# Mutating a minibinder against a ribosomal L30-like protein

The target is the 60S ribosomal protein L30-like from the obscura subgroup.

Target sequence: MKGNSVNEIVAVASPSTTTRHSTIRMRKREPATSEMEGTNENIAAVVKSGECFLGIRQTLRTLHRGRAKLVIIASNISTAMRIKLEQSAAIAMVEIQYYAGTNKELGIACGKSFRVSSMSITDAGDSDILGPSSADN

Starting binder: NEEEEERFSRRKIRILIKQMERLLKTFPDEELREALKEIKRLAEEGVEKAFEGMKEFRDILRRILQ

Predicted starting complex, target first:
């Protein structure tokens, strides 16, 4: 009597136990969190309507010049680069958001074919990524 | 409104404190650690006091990294 009694088709609104059974283990899936989905939407909005800079060198430059308002760091950034970004962001009093995905996933979120280990946001555009008072300063 | 802006400032303070704690785990320094303790105390007094304390942390870090 295996889990074939679970019917994914019957109730689209209740795909309930399917994802917690053996199928998850067999599929080896690494699902994005709902926070990462919202973050990806905000990143896409910044790329579309705002201003951002991709890569470690550009991120550091915007921090040193006082332009960066938020820094996003991929989960697999090297320790040396993470420390450097954390030091520069602390001096600039700029928030670092630790992206749950890898630099490949962050690159995809930016609409790029290359990996992005870090990025800075200087203008949120239409996005909600910086919060309600961000754009006017 | 003012209530929303203060809520966002408090959120930013909490995030920056966590970032400073993370920095100190990989880059330990007693002077920075003391400055962070002071920031946490000042945050109990208010948003503006917390940001004032953060300037000292910044100044110490600048000095160390010169």
């Amino acid at each position: 009597m295996k889990g074939n009694s679970v019917n994914e088709i019957v109730a689209v609104a209740s795909p309930s136990t399917t994802t917690r059974h053996s199928t998850i283990r067999m599929r080896k899936r690494e699902p994005a969190t709902s926070e990462m989905e919202g973050t990806n939407e905000n990143i896409a909005a910044v790329v579309k309507s705002g201003e951002c800079f991709l890569g470690i060198r550009q991120t550091l430059r915007t921090l040193h010049r006082g332009r960066a308002k938020l820094v996003i760091i991929a989960s697999n950034i090297s320790t040396a680069m993470r420390i450097k970004l954390e030091q520069s962001a602390a001096i600039a009093m700029v928030e670092i958001q630790y992206y749950a995905g890898t630099n490949k996933e962050l690159g995809i979120a930016c609409g790029k074919s290359f990996r992005v280990s870090s990025m800075s946001i200087t203008d949120a555009g239409d996005s909600d990524i910086l919060g309600p008072s961000s754009a006017d300063n | 409104n003012e209530e929303e802006e203060e809520r966002f400032s408090r959120r930013k303070i909490r995030i920056l404190i966590k970032q400073m704690e993370r920095l100190l785990k990989t880059f330990p320094d007693e002077e920075l650690r003391e400055a962070l303790k002071e920031i946490k105390r000042l945050a109990e007094e208010g948003v503006e006091k917390a940001f004032e304390g953060m300037k000292e942390f910044r100044d110490i870090l600048r000095r160390i990294l010169q």

All the structures and changes in binding described here come from computation, not experiment.

## Around the target's Ile91, Met93 and Glu95

The first trial combines I15H and R58W, and the variant is predicted to bind far worse than the starting design. Originally, the binder's Ile15 in helix 1 rests against the target's Glu95, while Arg58 in helix 3 lies across the target's Ile91 and Met93. The variant has no reliable pose, so its contacts are unknown. A rigid tryptophan may be hard to fit where flexible arginine sat, but the histidine could also be responsible.

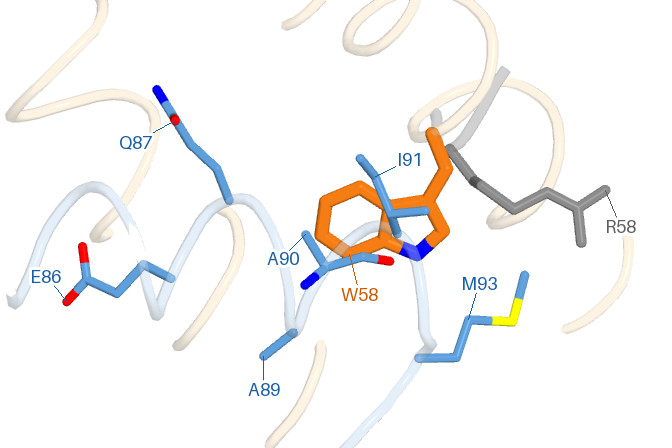
R58W laid onto the earlier pose near the target's Ile91 and Met93, with the old side chain gray, the new one orange and target residues blue. These views use one predicted model apiece and draw its polar contacts as dashes; only those that persist from model to model count as bonds in the text.

Next, R11Q, K12W and M54V together are expected to reduce affinity sharply. The binder's Arg11 forms a salt bridge with the target's Glu95, which neutral glutamine gives up. Trp12 presses on the target's Met93, which lysine only grazed, and Val54 keeps methionine's contact with that residue. The pose also shifts. Losing the charge pair is a plausible cause, though the three mutations cannot be separated.

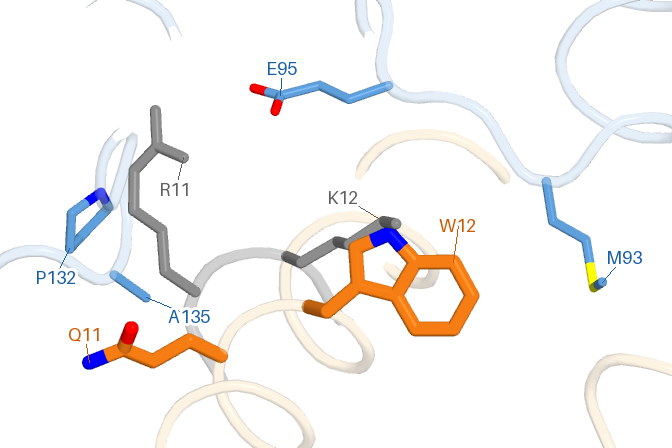
K12W and R11Q near the target's Met93, Glu95 and Pro132.

With D29N and R58S, the design ranks better and becomes the current lead. The binder's loop residue 29 has no lasting target contact in either form. Ser58 still touches the target's Ile91 and adds a hydrogen bond to its backbone. A short polar side chain may let helix 3 settle close to the target, making serine the likelier contributor.

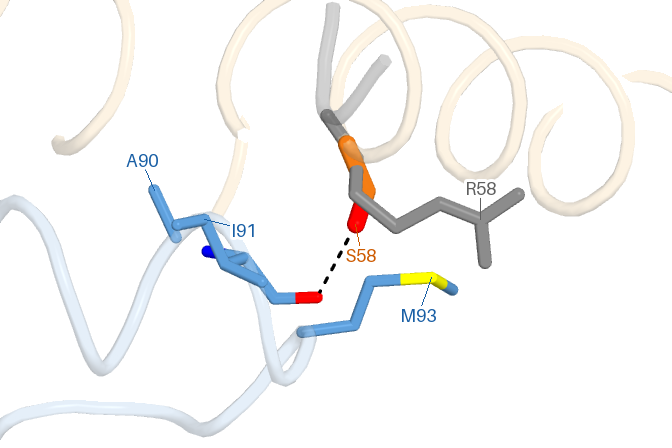
R58S beside the target's Ala90, Ile91 and Met93.

## Helix 3 and the target's Gln87

Adding K55S and L65G gives what is expected to be a weaker binder than the current lead. Binder position 55 only brushes the target's Met93 either way. Leu65, however, leans on the target's Gln87, and glycine has no side chain to replace it. Glycine also tends to loosen helices. New contacts from the binder's Phe27 and Leu61 apparently do not compensate.

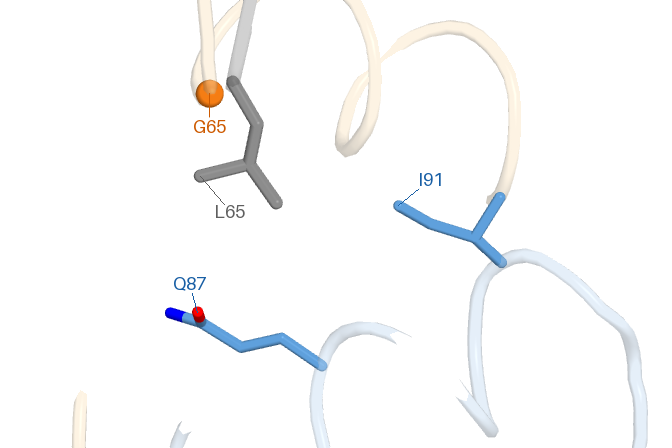
L65G near the target's Gln87 and Ile91.

The trial of E6R, M54V and S58R ranks far worse. Binder position 6 stays off the target, and Val54 still meets the target's Met93. Restoring Arg58 trades the backbone hydrogen bond for packing on the target's Ile91 and Met93, and the binder's Arg11 loses its salt bridge too. Both polar losses may matter, as may valine's poor fit to a helix.

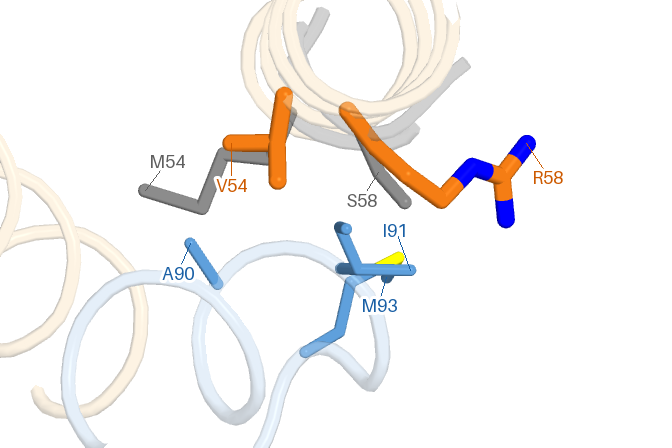
S58R and M54V near the target's Ile91 and Met93.

## The target's Gln87 and its charged neighbours

K12M with R22E is predicted to bind worse. The binder's Arg22, in helix 1, pairs with the target's Glu86 and lies against Tyr98, despite the nearby positive charge of Arg82. Glu22 holds none of these contacts, perhaps because Glu86 repels it. Met12 only skims the target's Glu95, and the salt bridge from the binder's Arg11 disappears again.

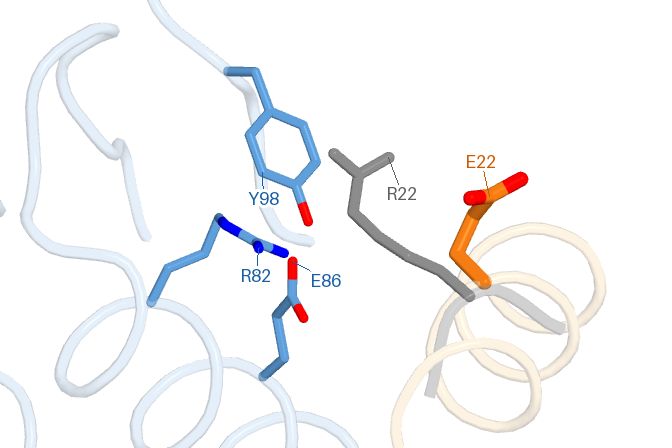
R22E with the target's Arg82, Glu86 and Tyr98.

The pair E5H and L65Y is inferior by the score. Binder residue 5 makes no stable contact before or after. Tyr65 sits on the target's Gln87 as leucine did, but the binder's Arg62 comes away from the target's Ile91 while other contacts form. The larger ring may disturb how helix 3 lies.

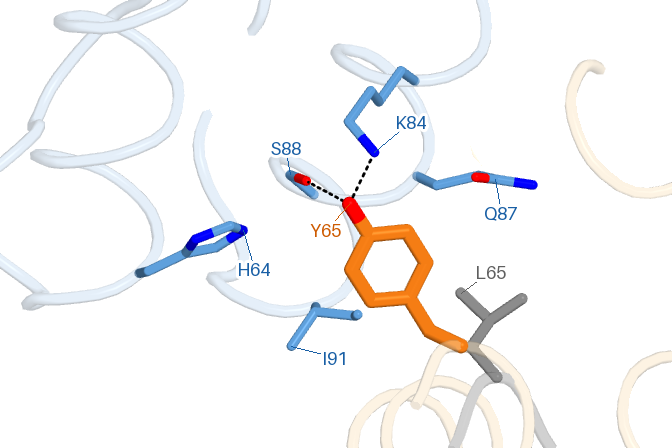
L65Y near the target's Gln87 and Ile91.

L16F, R22M and F51I leave predicted affinity about the same. Phe16 takes over leucine's contact with the target's Met93, while Ile51 loses the one phenylalanine made. Met22 keeps the contact with the target's Tyr98, giving up both attraction to Glu86 and repulsion from Arg82. A long neutral side chain may therefore suffice here, although new packing by the binder's Met20 and Lys55 could mask a cost.

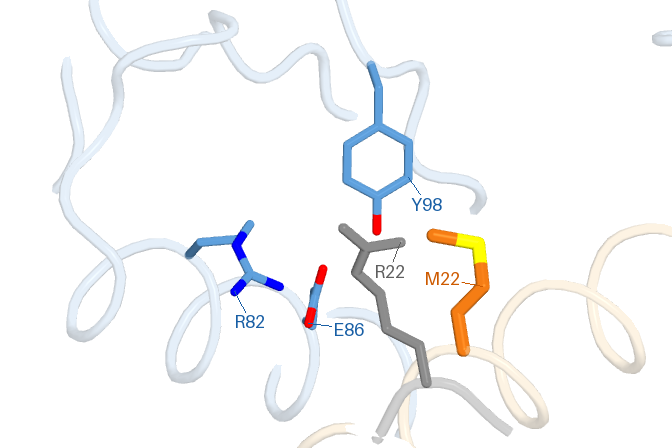
R22M with the target's Arg82, Glu86 and Tyr98.

## Along the target's Ala90 to Ile96

The combination K12R, M20F and I60A is expected to enhance affinity, and it becomes the current lead, keeping Asn29 and Ser58. Where the binder's Lys12 barely reached the target's Met93, arginine donates a hydrogen bond to that residue's backbone. Phe20 lies against the target's Ala90, where Met20 had no steady contact; alanine's small side chain plausibly leaves room for a ring. Binder position 60 makes no contact either way. Any of the three could contribute.

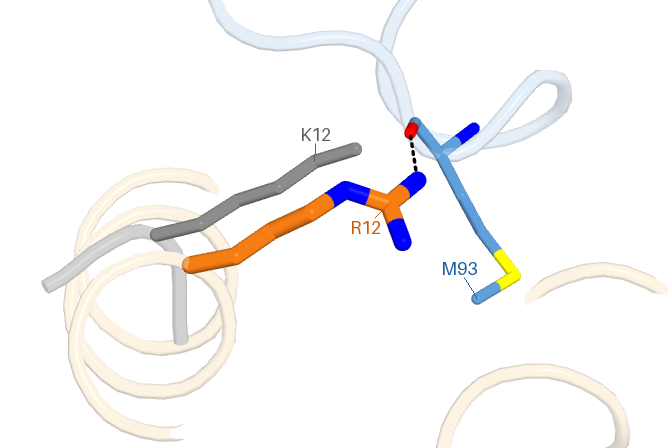
K12R beside the target's Met93.

I15S and A35I rank about level with the current lead and are not kept. Ser15 stays against the target's Glu95 and adds a hydrogen bond to it, and the binder's Leu16 now touches Glu95 too. Position 35, in helix 2, remains away from the target. The new bond may simply offset the loss of isoleucine's nonpolar surface.

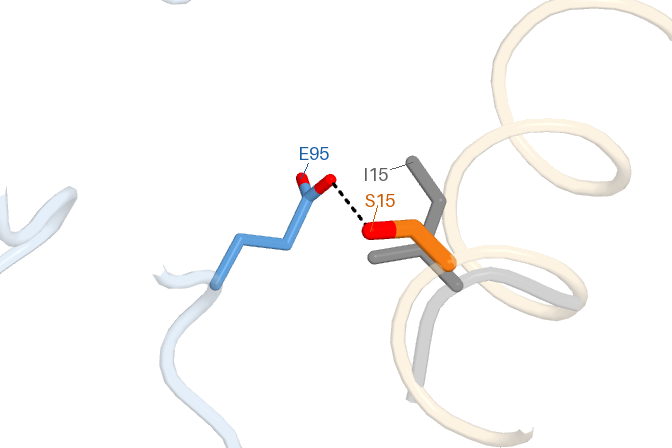
I15S beside the target's Glu95.

A variant carrying F8E, S58Y and R62Y is expected to be a much weaker binder. In the current lead, Phe8 covers the target's Pro132, Ser58 bonds to the backbone of Ile91, and Arg62 lies along Ile91. No dependable pose emerges after the mutations. Charge is a poor partner for proline's nonpolar ring, and two tyrosines could crowd Ile91, but neither explanation is tested alone.

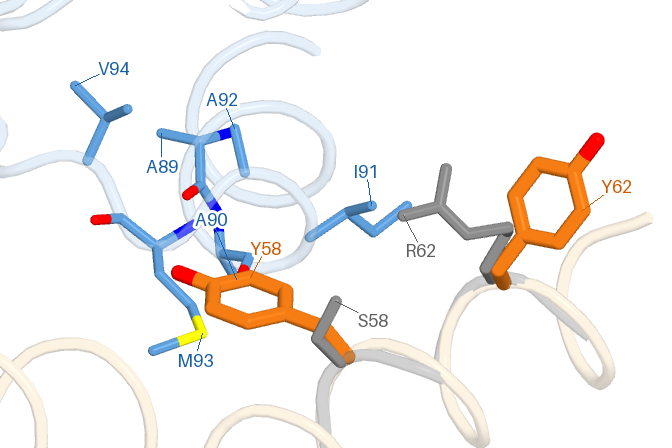
S58Y and R62Y laid onto the earlier pose near the target's Ile91 and Met93.

F20I, R22T and M54V are expected to reduce affinity. Ile20 loses the ring's contact with the target's Ala90. Thr22 hardly reaches the target's Glu86, whereas arginine made a salt bridge there and a hydrogen bond to Tyr98. Val54 retains its contact with the target's Met93. All three new residues branch close to the backbone, which may cost both reach and helix stability.

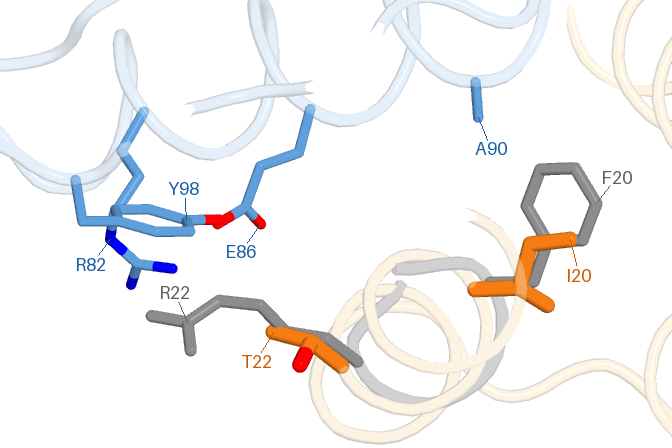
R22T and F20I near the target's Glu86, Ala90 and Tyr98.

Predicted binding hardly changes with F8M, Q19E and F20Q. Met8 still covers the target's Pro132. The binder's Gln19 hydrogen bonds to the backbone of the target's Val94 and Ile96; glutamate, lacking the amide donor, keeps only the Ile96 bond. Gln20 lets go of the target's Ala90, which suggests that this contact is dispensable.

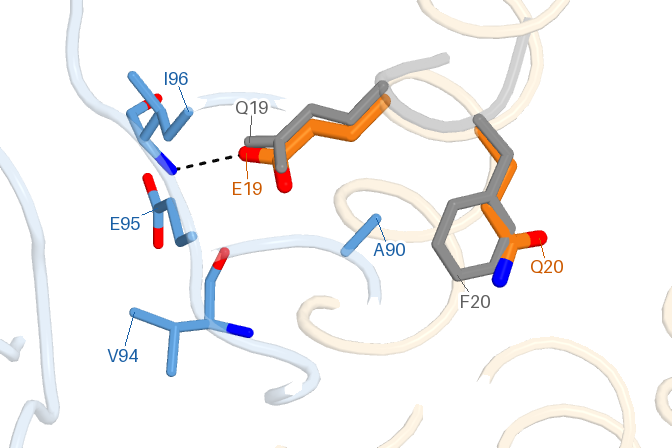
Q19E and F20Q near the target's Ala90, Val94 and Ile96.

Pairing I15S with F51M also ranks about the same. Ser15 again hydrogen bonds to the target's Glu95, and Met51 replaces phenylalanine against the target's Met93, one nonpolar side chain for another. Both binder positions appear tolerant.

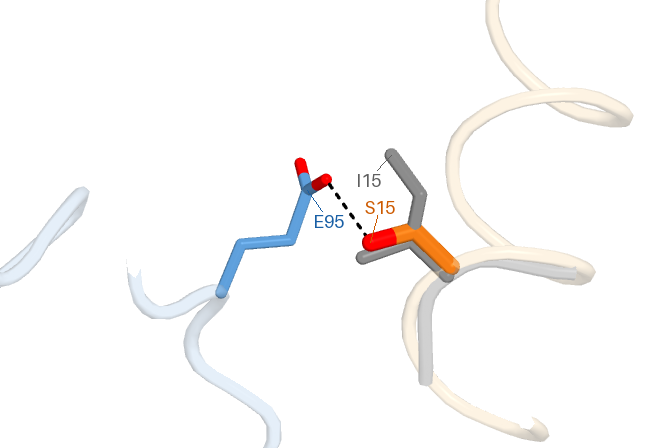
I15S with the target's Glu95.

When I15S comes with S58R, the design is predicted to bind worse. Ser15 makes its usual bond to the target's Glu95. Arg58 touches the target's Ile91 without the backbone hydrogen bond, and the binder's Arg62 loses hold of Ile91. Since I15S appears in two otherwise level variants, this is the clearest evidence that position 58 prefers serine.

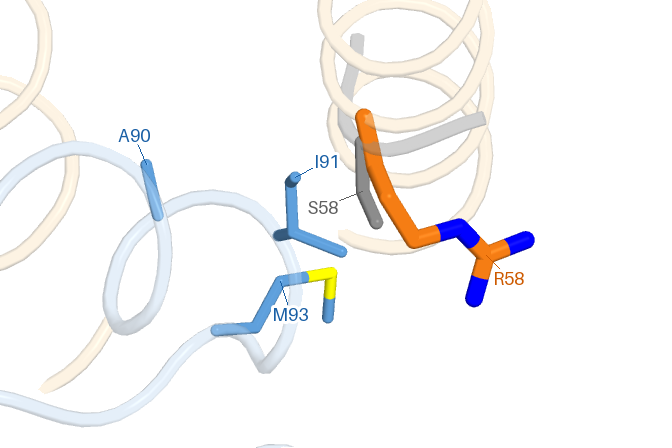
S58R near the target's Ala90, Ile91 and Met93.

R12S and K55R bring no clear change in expected affinity. Ser12 drops the hydrogen bond to the backbone of the target's Met93, while Arg55 grazes Met93 just as lysine did. The bond from the binder's Arg12 therefore seems optional, and is unlikely to explain the earlier gain by itself.

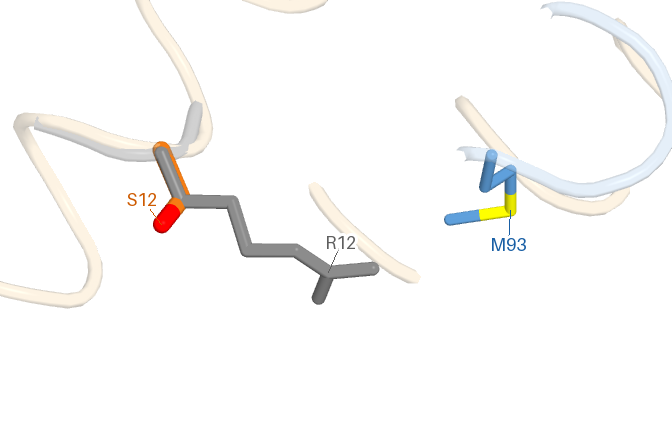
R12S near the target's Met93.

The set F20A, L23I and M54F ranks worse. Ala20 no longer touches the target's Ala90, but Ile23 extends leucine's contact with Gln87 to Glu86 and Ala90. Phe54 meets the target's Met93 as methionine did. These contacts do not explain the decline well, since Gln20 also gives up Ala90 without an evident penalty.

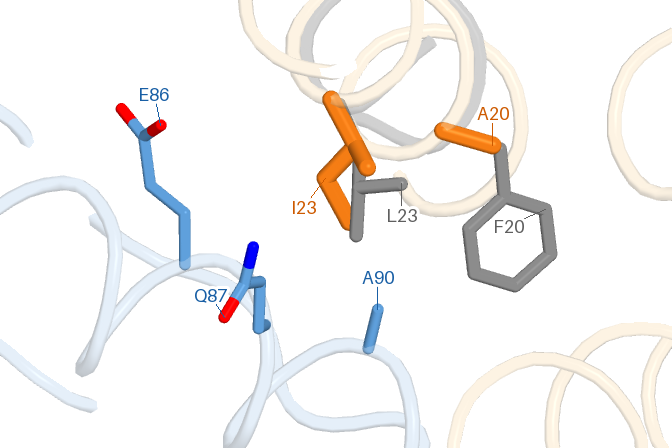
L23I and F20A near the target's Glu86, Gln87 and Ala90.

R11K with L16Y is predicted to bind far worse. Lys11 keeps the positive charge but loses the salt bridge to the target's Glu95. Tyr16 spreads from the target's Met93 onto Val94 and Glu95 and bonds to the Met93 backbone, while the binder's Arg12 loses its bond there. Lysine may lack arginine's reach and forked tip, or tyrosine may displace its neighbours.

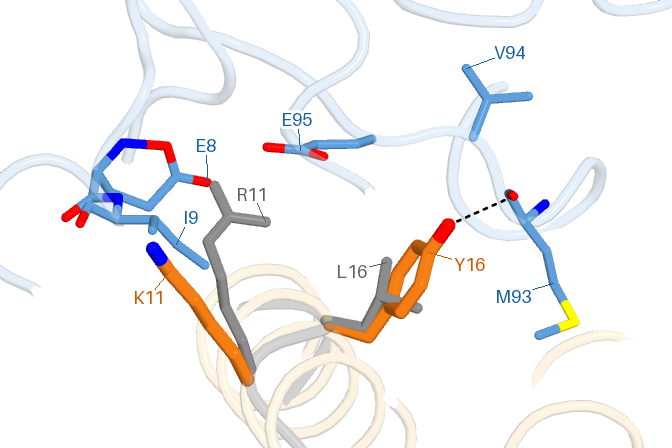
L16Y and R11K near the target's Met93, Val94 and Glu95, with the old binder laid onto the new pose.

## What the target favors

The best design overall carries K12R, M20F, D29N, R58S and I60A. It ranks better than the start, and its interface is predicted with confidence.

Final binder: NEEEEERFSRRRIRILIKQFERLLKTFPNEELREALKEIKRLAEEGVEKAFEGMKEFSDALRRILQ

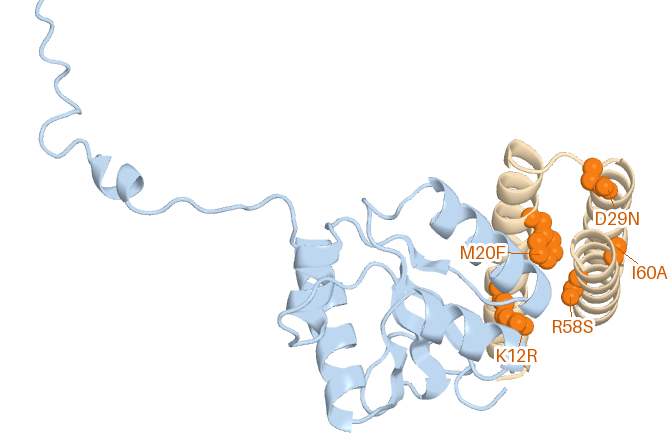
The final complex, with the target pale blue, the binder pale orange and the side chains that differ from the start as orange spheres.

The predictions favor serine at binder position 58, bonded to the backbone of the target's Ile91, and arginine at 11, paired with Glu95. Every variant seen to lose that salt bridge ranks worse, though always with several mutations present. Position 22 seems to need a long side chain that reaches the target's Tyr98, either arginine or methionine.

Around these, the models favor keeping the binder's Met54 on the target's Met93, Leu65 on Gln87, Leu61 and Arg62 on Ile91, and a nonpolar residue at 8 on Pro132. Gln19 bonds to the target's backbone, although glutamate appears tolerated. Binder positions 12, 15, 20, 51 and 55 each accept some substitution.

The choices to avoid are those found only in variants with weaker predicted binding: bulky residues at binder position 58, glutamine or lysine at 11, glutamate or threonine at 22, valine or phenylalanine at 54, and glycine or tyrosine at 65.